Mutations in a minibinder against mycothiol acetyltransferase

The target was mycothiol acetyltransferase from Corynebacterium.

Target sequence: MTTFDIQSDQAPLPPDVHALIERAASTDGCDPFSEQFLLGLSDPRLGHTHLIAKSGENIVGVLAHDGATAELVVDPGWRRQGIASALIDAHGPGDVWAHGDLAPAQHLAAQLAATKTRELLVMRLTEPAPQAEFPAGYEVMSLAAARKLWGEKADAELLRVNNEAFSWHPEQGGWDMQRWERAQEAPWFDPEGVLLLWEAPSGGEPTTLAGFHWTKCQRSQEVAGGENTGEVYVVGLSSTSRGKGLGKPITLLGVNFMQKHGYPQVILYVEADNEPAVATYESLGFAVIERHSLYRISR

Starting binder sequence: SRFWRLMNVLYNMELFGFDAEDLEKRLEKLEKAYGEDDEDFEEVVEEMMEIAQELAEDPESEDEALEEMEEIVEEAEERLQ

All structures and binding effects described here were predicted by computation, not measured in a laboratory.

Trial 1 introduced Y11H+F41M+A52V into the binder. Y11 lay against target A165, F166, W168 and R242 and hydrogen-bonded to the backbone of V235 and L237; binder A52 grazed target P276, and F41 had no lasting contact. Due to these mutations, the predicted interaction was severely undermined. The variant could not be placed reliably on the target. Histidine may be too short to make tyrosine's backbone bonds, although its effect was not isolated.

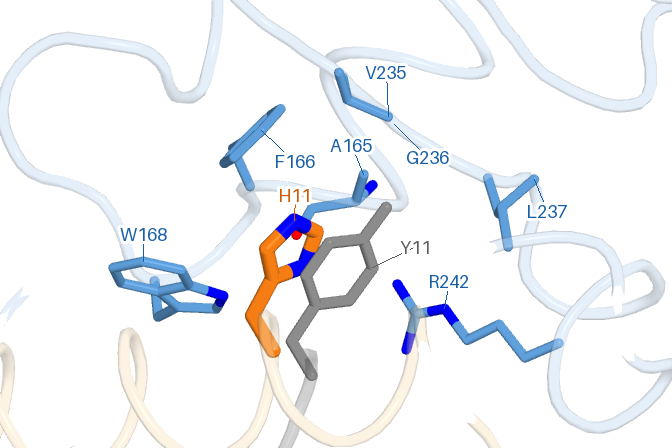
Y11H near target F166, W168, V235 and L237, with the old side chain gray, the new one orange and target residues blue. Here and below, any dashes link polar atoms that lie close in one sampled model; only those that persist from model to model count as bonds in the text.

Trial 2 made Y11L+E14R, replacing the same tyrosine and a glutamate salt-bridged to target R242. Predicted affinity, with the running best as reference, decreased sharply. No dependable binding mode emerged. Leucine lacks the ring and hydroxyl, and arginine would face another positive charge, so either could have been responsible.

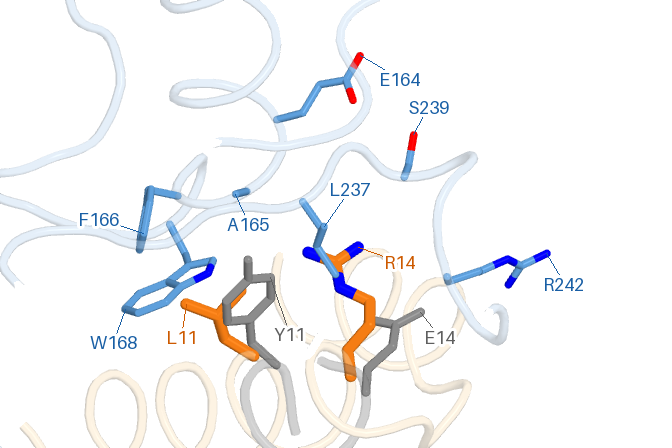
Y11L+E14R near target F166, W168, L237 and R242.

Trial 3 tested Q53S, where the glutamine of the third helix rested on target E275. Judged against the running best, it conferred improved predicted binding and was carried forward. S53 hydrogen-bonded to E275, suggesting that a short donor suited this carboxylate, even though binder R2 lost its salt bridge to target D273 and binder L15 its packing against target G247.

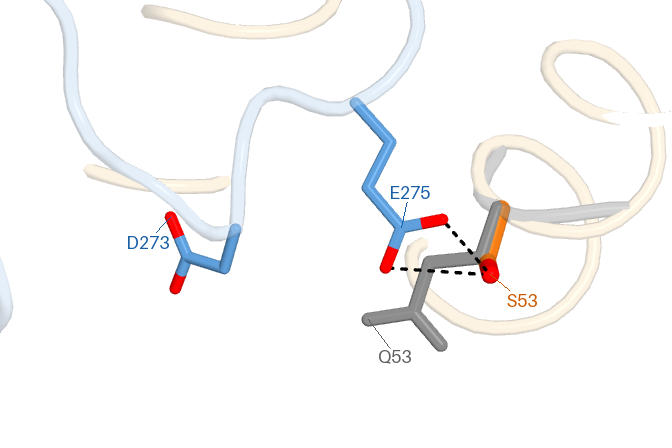
Q53S beside target D273 and E275.

Trial 4 made N12A+F41L. N12 sat against target A277, while F41 was outside the interface. Per the model, the pair probably boosted affinity, and both were kept. A12 still met A277, binder N8 gained a backbone hydrogen bond to target N274, and binder L15 regained its packing with target G247, while binder E21 left target S239. A smaller residue may have let the first helix settle closer, but F41L could also have contributed.

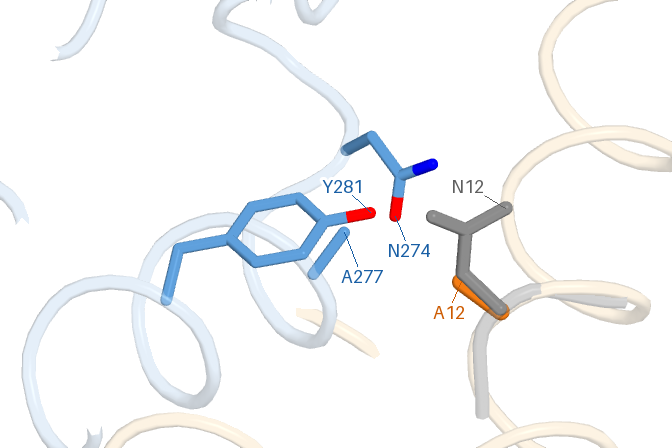
N12A beside target N274, A277 and Y281.

Trial 5 introduced V9K+L15K+E62V. V9 touched target N274 and P276, L15 nestled against target V235, L237 and G247, and E62 had no stable partner. The binder with these mutations was predicted to underperform the running best by a wide margin. Its placement was unresolved; burying lysine charges at hydrophobic contacts was a plausible cause.

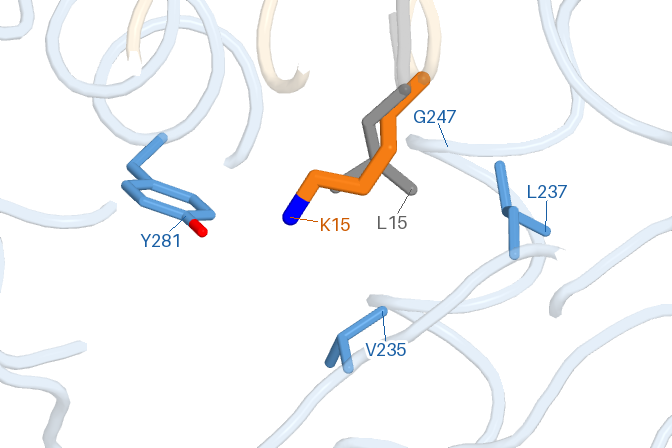
L15K near target V235, L237, G247 and Y281.

Trial 6 made D22N+E24D+E70K. Of the original residues, only E24 engaged the target, through a salt bridge to R242. As a variant of the running best, this was a stronger predicted binder and took its place. D24 kept the bridge, and the other two stayed out of contact, so the contacts did not explain the gain.

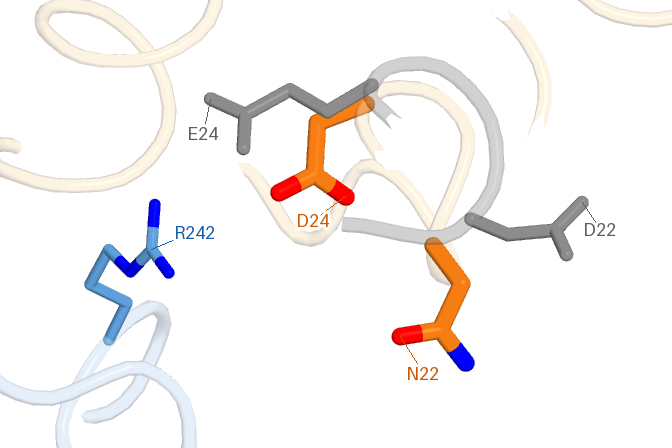
D22N+E24D with target R242.

Trial 7 tested Y11F+L15I+S53A. Y11 and L15 both engaged target V235 and L237, and S53 bonded to target E275. Due to these changes, the modelled interaction was undermined. F11 stayed against target A165, F166 and W168 but lost R242 and the backbone bonds, I15 no longer reached V235, and A53 only brushed E275. The missing hydroxyls and altered branching may each have mattered.

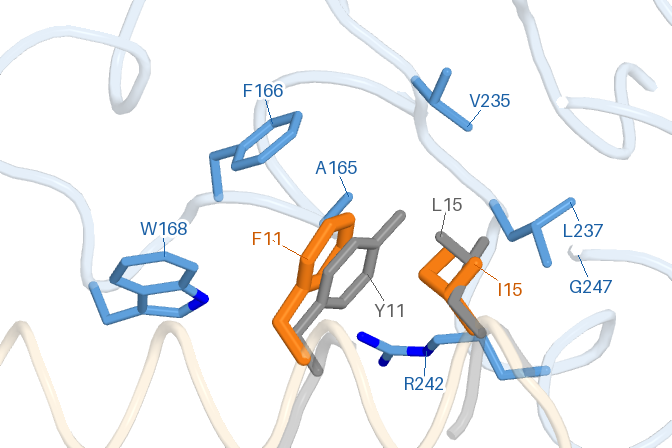
Y11F+L15I near target F166, W168, V235, L237 and G247.

Trial 8 made F18K in a loop where phenylalanine skimmed target G243. Computed affinity was roughly maintained relative to the running best, and the mutation was not adopted. Lysine made equally marginal contact, suggesting that this side chain contributed little.

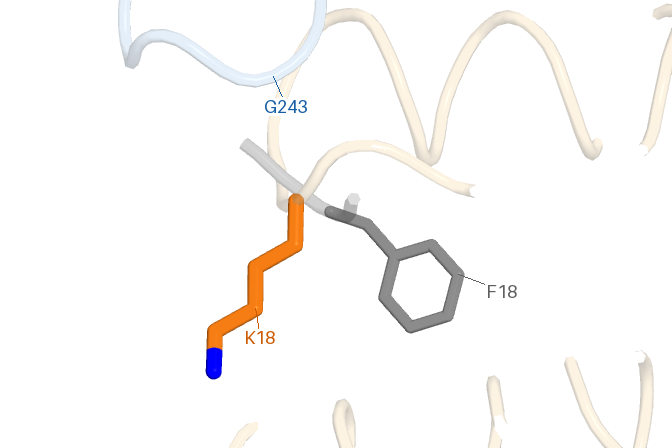
F18K beside target G243.

Trial 9 introduced R2H+R5N. R2 by then had no persistent contact, whereas R5 salt-bridged to target D273, hydrogen-bonded to the backbone of target T117 and lay against the like-charged target R118. Judged against the running best, the pair conferred diminished predicted binding. N5 made just a hydrogen bond to D273, and binder W4 lost contact with target E271. Arginine's reach and charge were probably missed.

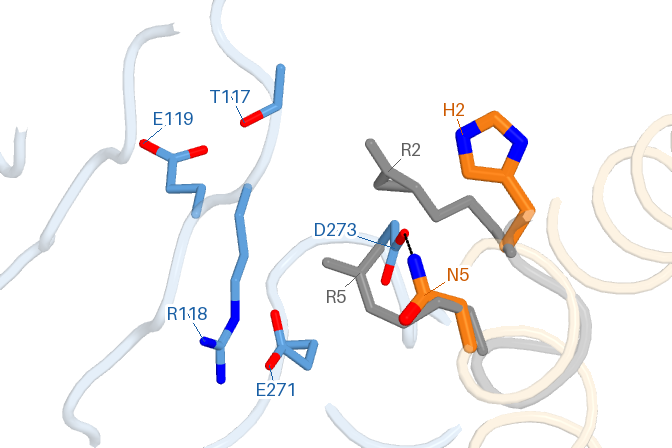
R2H+R5N near target T117, R118, E271 and D273.

Trial 10 made M7F+Y11F+F16Q. M7 lay on target W168, Y11 bonded to the target backbone, and F16 covered target G247, K248, T280 and Y281. Per the model, the combination probably lowered affinity greatly. F7 still met W168, but F11 disengaged and Q16 only grazed target P276 and T280. Binder R5 also lost packing with target D273, and binder E14 a backbone bond to target G243. Altering both aromatic anchors may have loosened the whole helix.

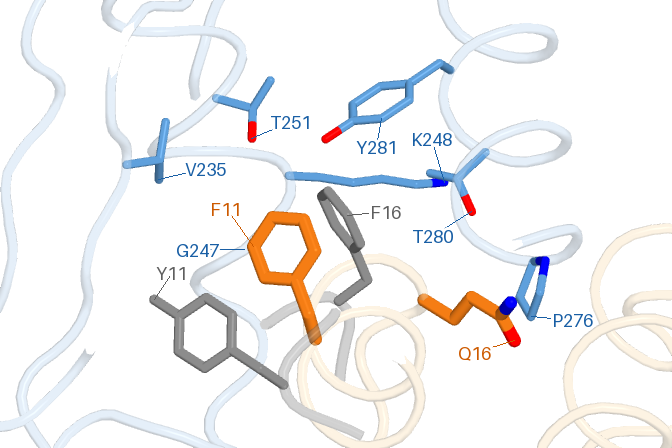
Y11F+F16Q near target V235, G247, K248, T280 and Y281.

Trial 11 tested R2H+A12Q, changing the unengaged R2 and the alanine against target A277. The resulting binder was predicted to underperform the running best. H2 stayed free, and Q12 kept A277 and added a hydrogen bond to target Y281. However, binder N8 lost its bond to target N274, and binder R5 its packing with target D273. As in trial 4, a small residue seemed to fit position 12 better, though neither trial isolated it.

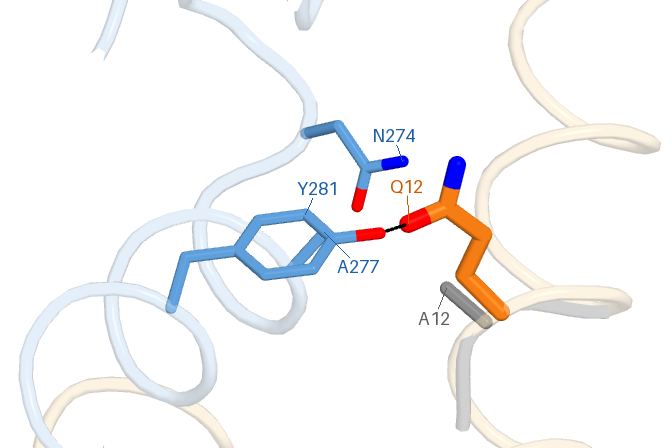
A12Q beside target N274, A277 and Y281.

Trial 12 made F18D+M49F+A56L. F18 skimmed target G243, M49 rested on target D273, and A56 sat against target E275 and P276. As a variant of the running best, this was a far weaker predicted binder. No reliable complex was obtained. Bulkier side chains on the third helix may have crowded the target, although an effect of F18D could not be excluded.

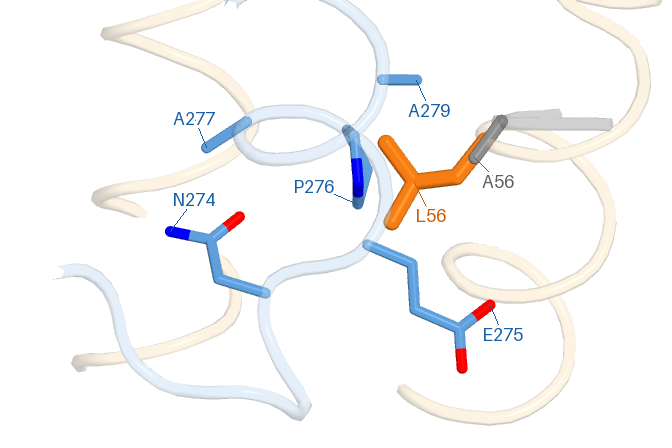
A56L near target E275 and P276, with the variant superimposed on the earlier design's pose.

Trial 13 introduced F16N+E28D. F16 spanned target G247, K248, T280 and Y281, and E28 hydrogen-bonded to target S167. Due to the pair, the predicted interaction was weakened. N16 retained only T280, now with a hydrogen bond, D28 lost S167, and binder L15 slipped off target V235. Both replacements were probably too small to preserve the original contacts.

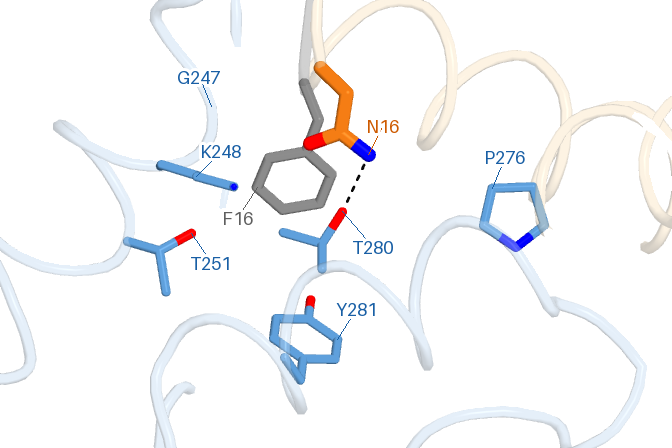
F16N near target G247, K248, T280 and Y281.

Trial 14 made R2L, at a loop residue with no regular target partner. Predicted affinity, with the running best as reference, was essentially maintained, and R2 was retained. Leucine likewise found no partner, suggesting a tolerant position and pointing to R5N and A12Q as the likelier causes in trials 9 and 11.

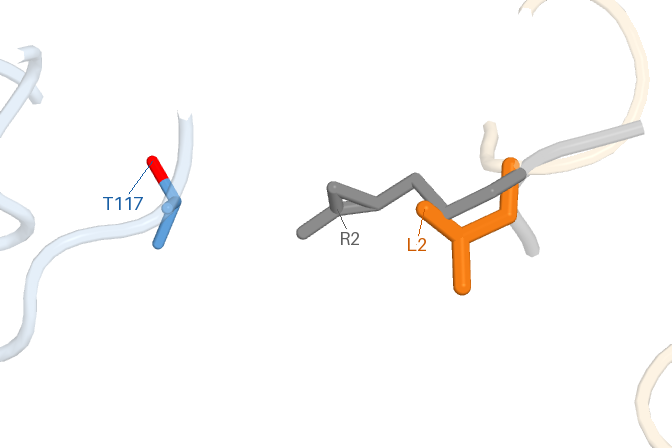
R2L near target T117.

Trial 15 tested R5D+A52Y. R5 engaged target T117, R118 and D273, and A52 lightly touched target P276. Judged against the running best, the pair conferred greatly diminished predicted binding. D5 put a negative charge beside D273. Y52 lay against target E275 and P276 and bonded to the E275 backbone, while binder W4 and F16 gained target H169 and A277, respectively. Yet binder M49 left D273, S53 lost its bond to E275, and A56 left P276. Repulsion and displacement of the third helix plausibly outweighed the new contacts.

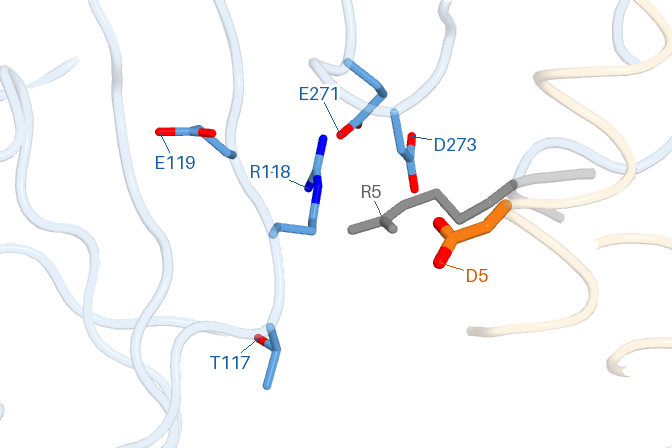
R5D near target T117, R118, E271 and D273.

The best design overall came from trial 6, carried N12A+D22N+E24D+F41L+Q53S+E70K, and was predicted to bind far better than the start, with a confidently modelled interface.

Final binder sequence: SRFWRLMNVLYAMELFGFDAENLDKRLEKLEKAYGEDDEDLEEVVEEMMEIASELAEDPESEDEALEEMKEIVEEAEERLQ

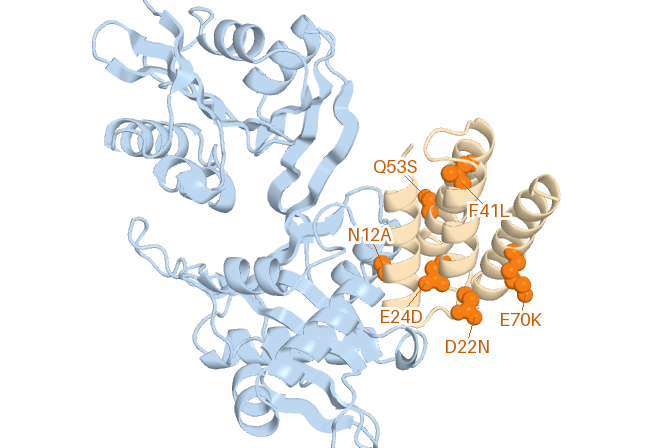
The final complex, with the target pale blue, the binder pale orange and side chains that differ from the start as orange spheres.

The predictions favored an interface carried by the binder's first helix: a long cation at position 5 for target D273, tyrosine at 11 for both packing and backbone hydrogen bonds, an acid at 14 for target R242, leucine at 15 for target V235 and L237, and a large hydrophobic ring at 16. Binder W4, M7 and N8 lay against target W168. Small residues were favored nearby, with alanine at 12 and 56 and serine at 53, whereas positions 2 and 18 tolerated the single substitutions tried. Most of these preferences were inferred from combined mutations. On that evidence, the predictions argued against lysine at 9 or 15, charge reversal at 5 or 14, polar amides at 16, and added bulk facing target residues 273 to 277, even when it brought a new hydrogen bond.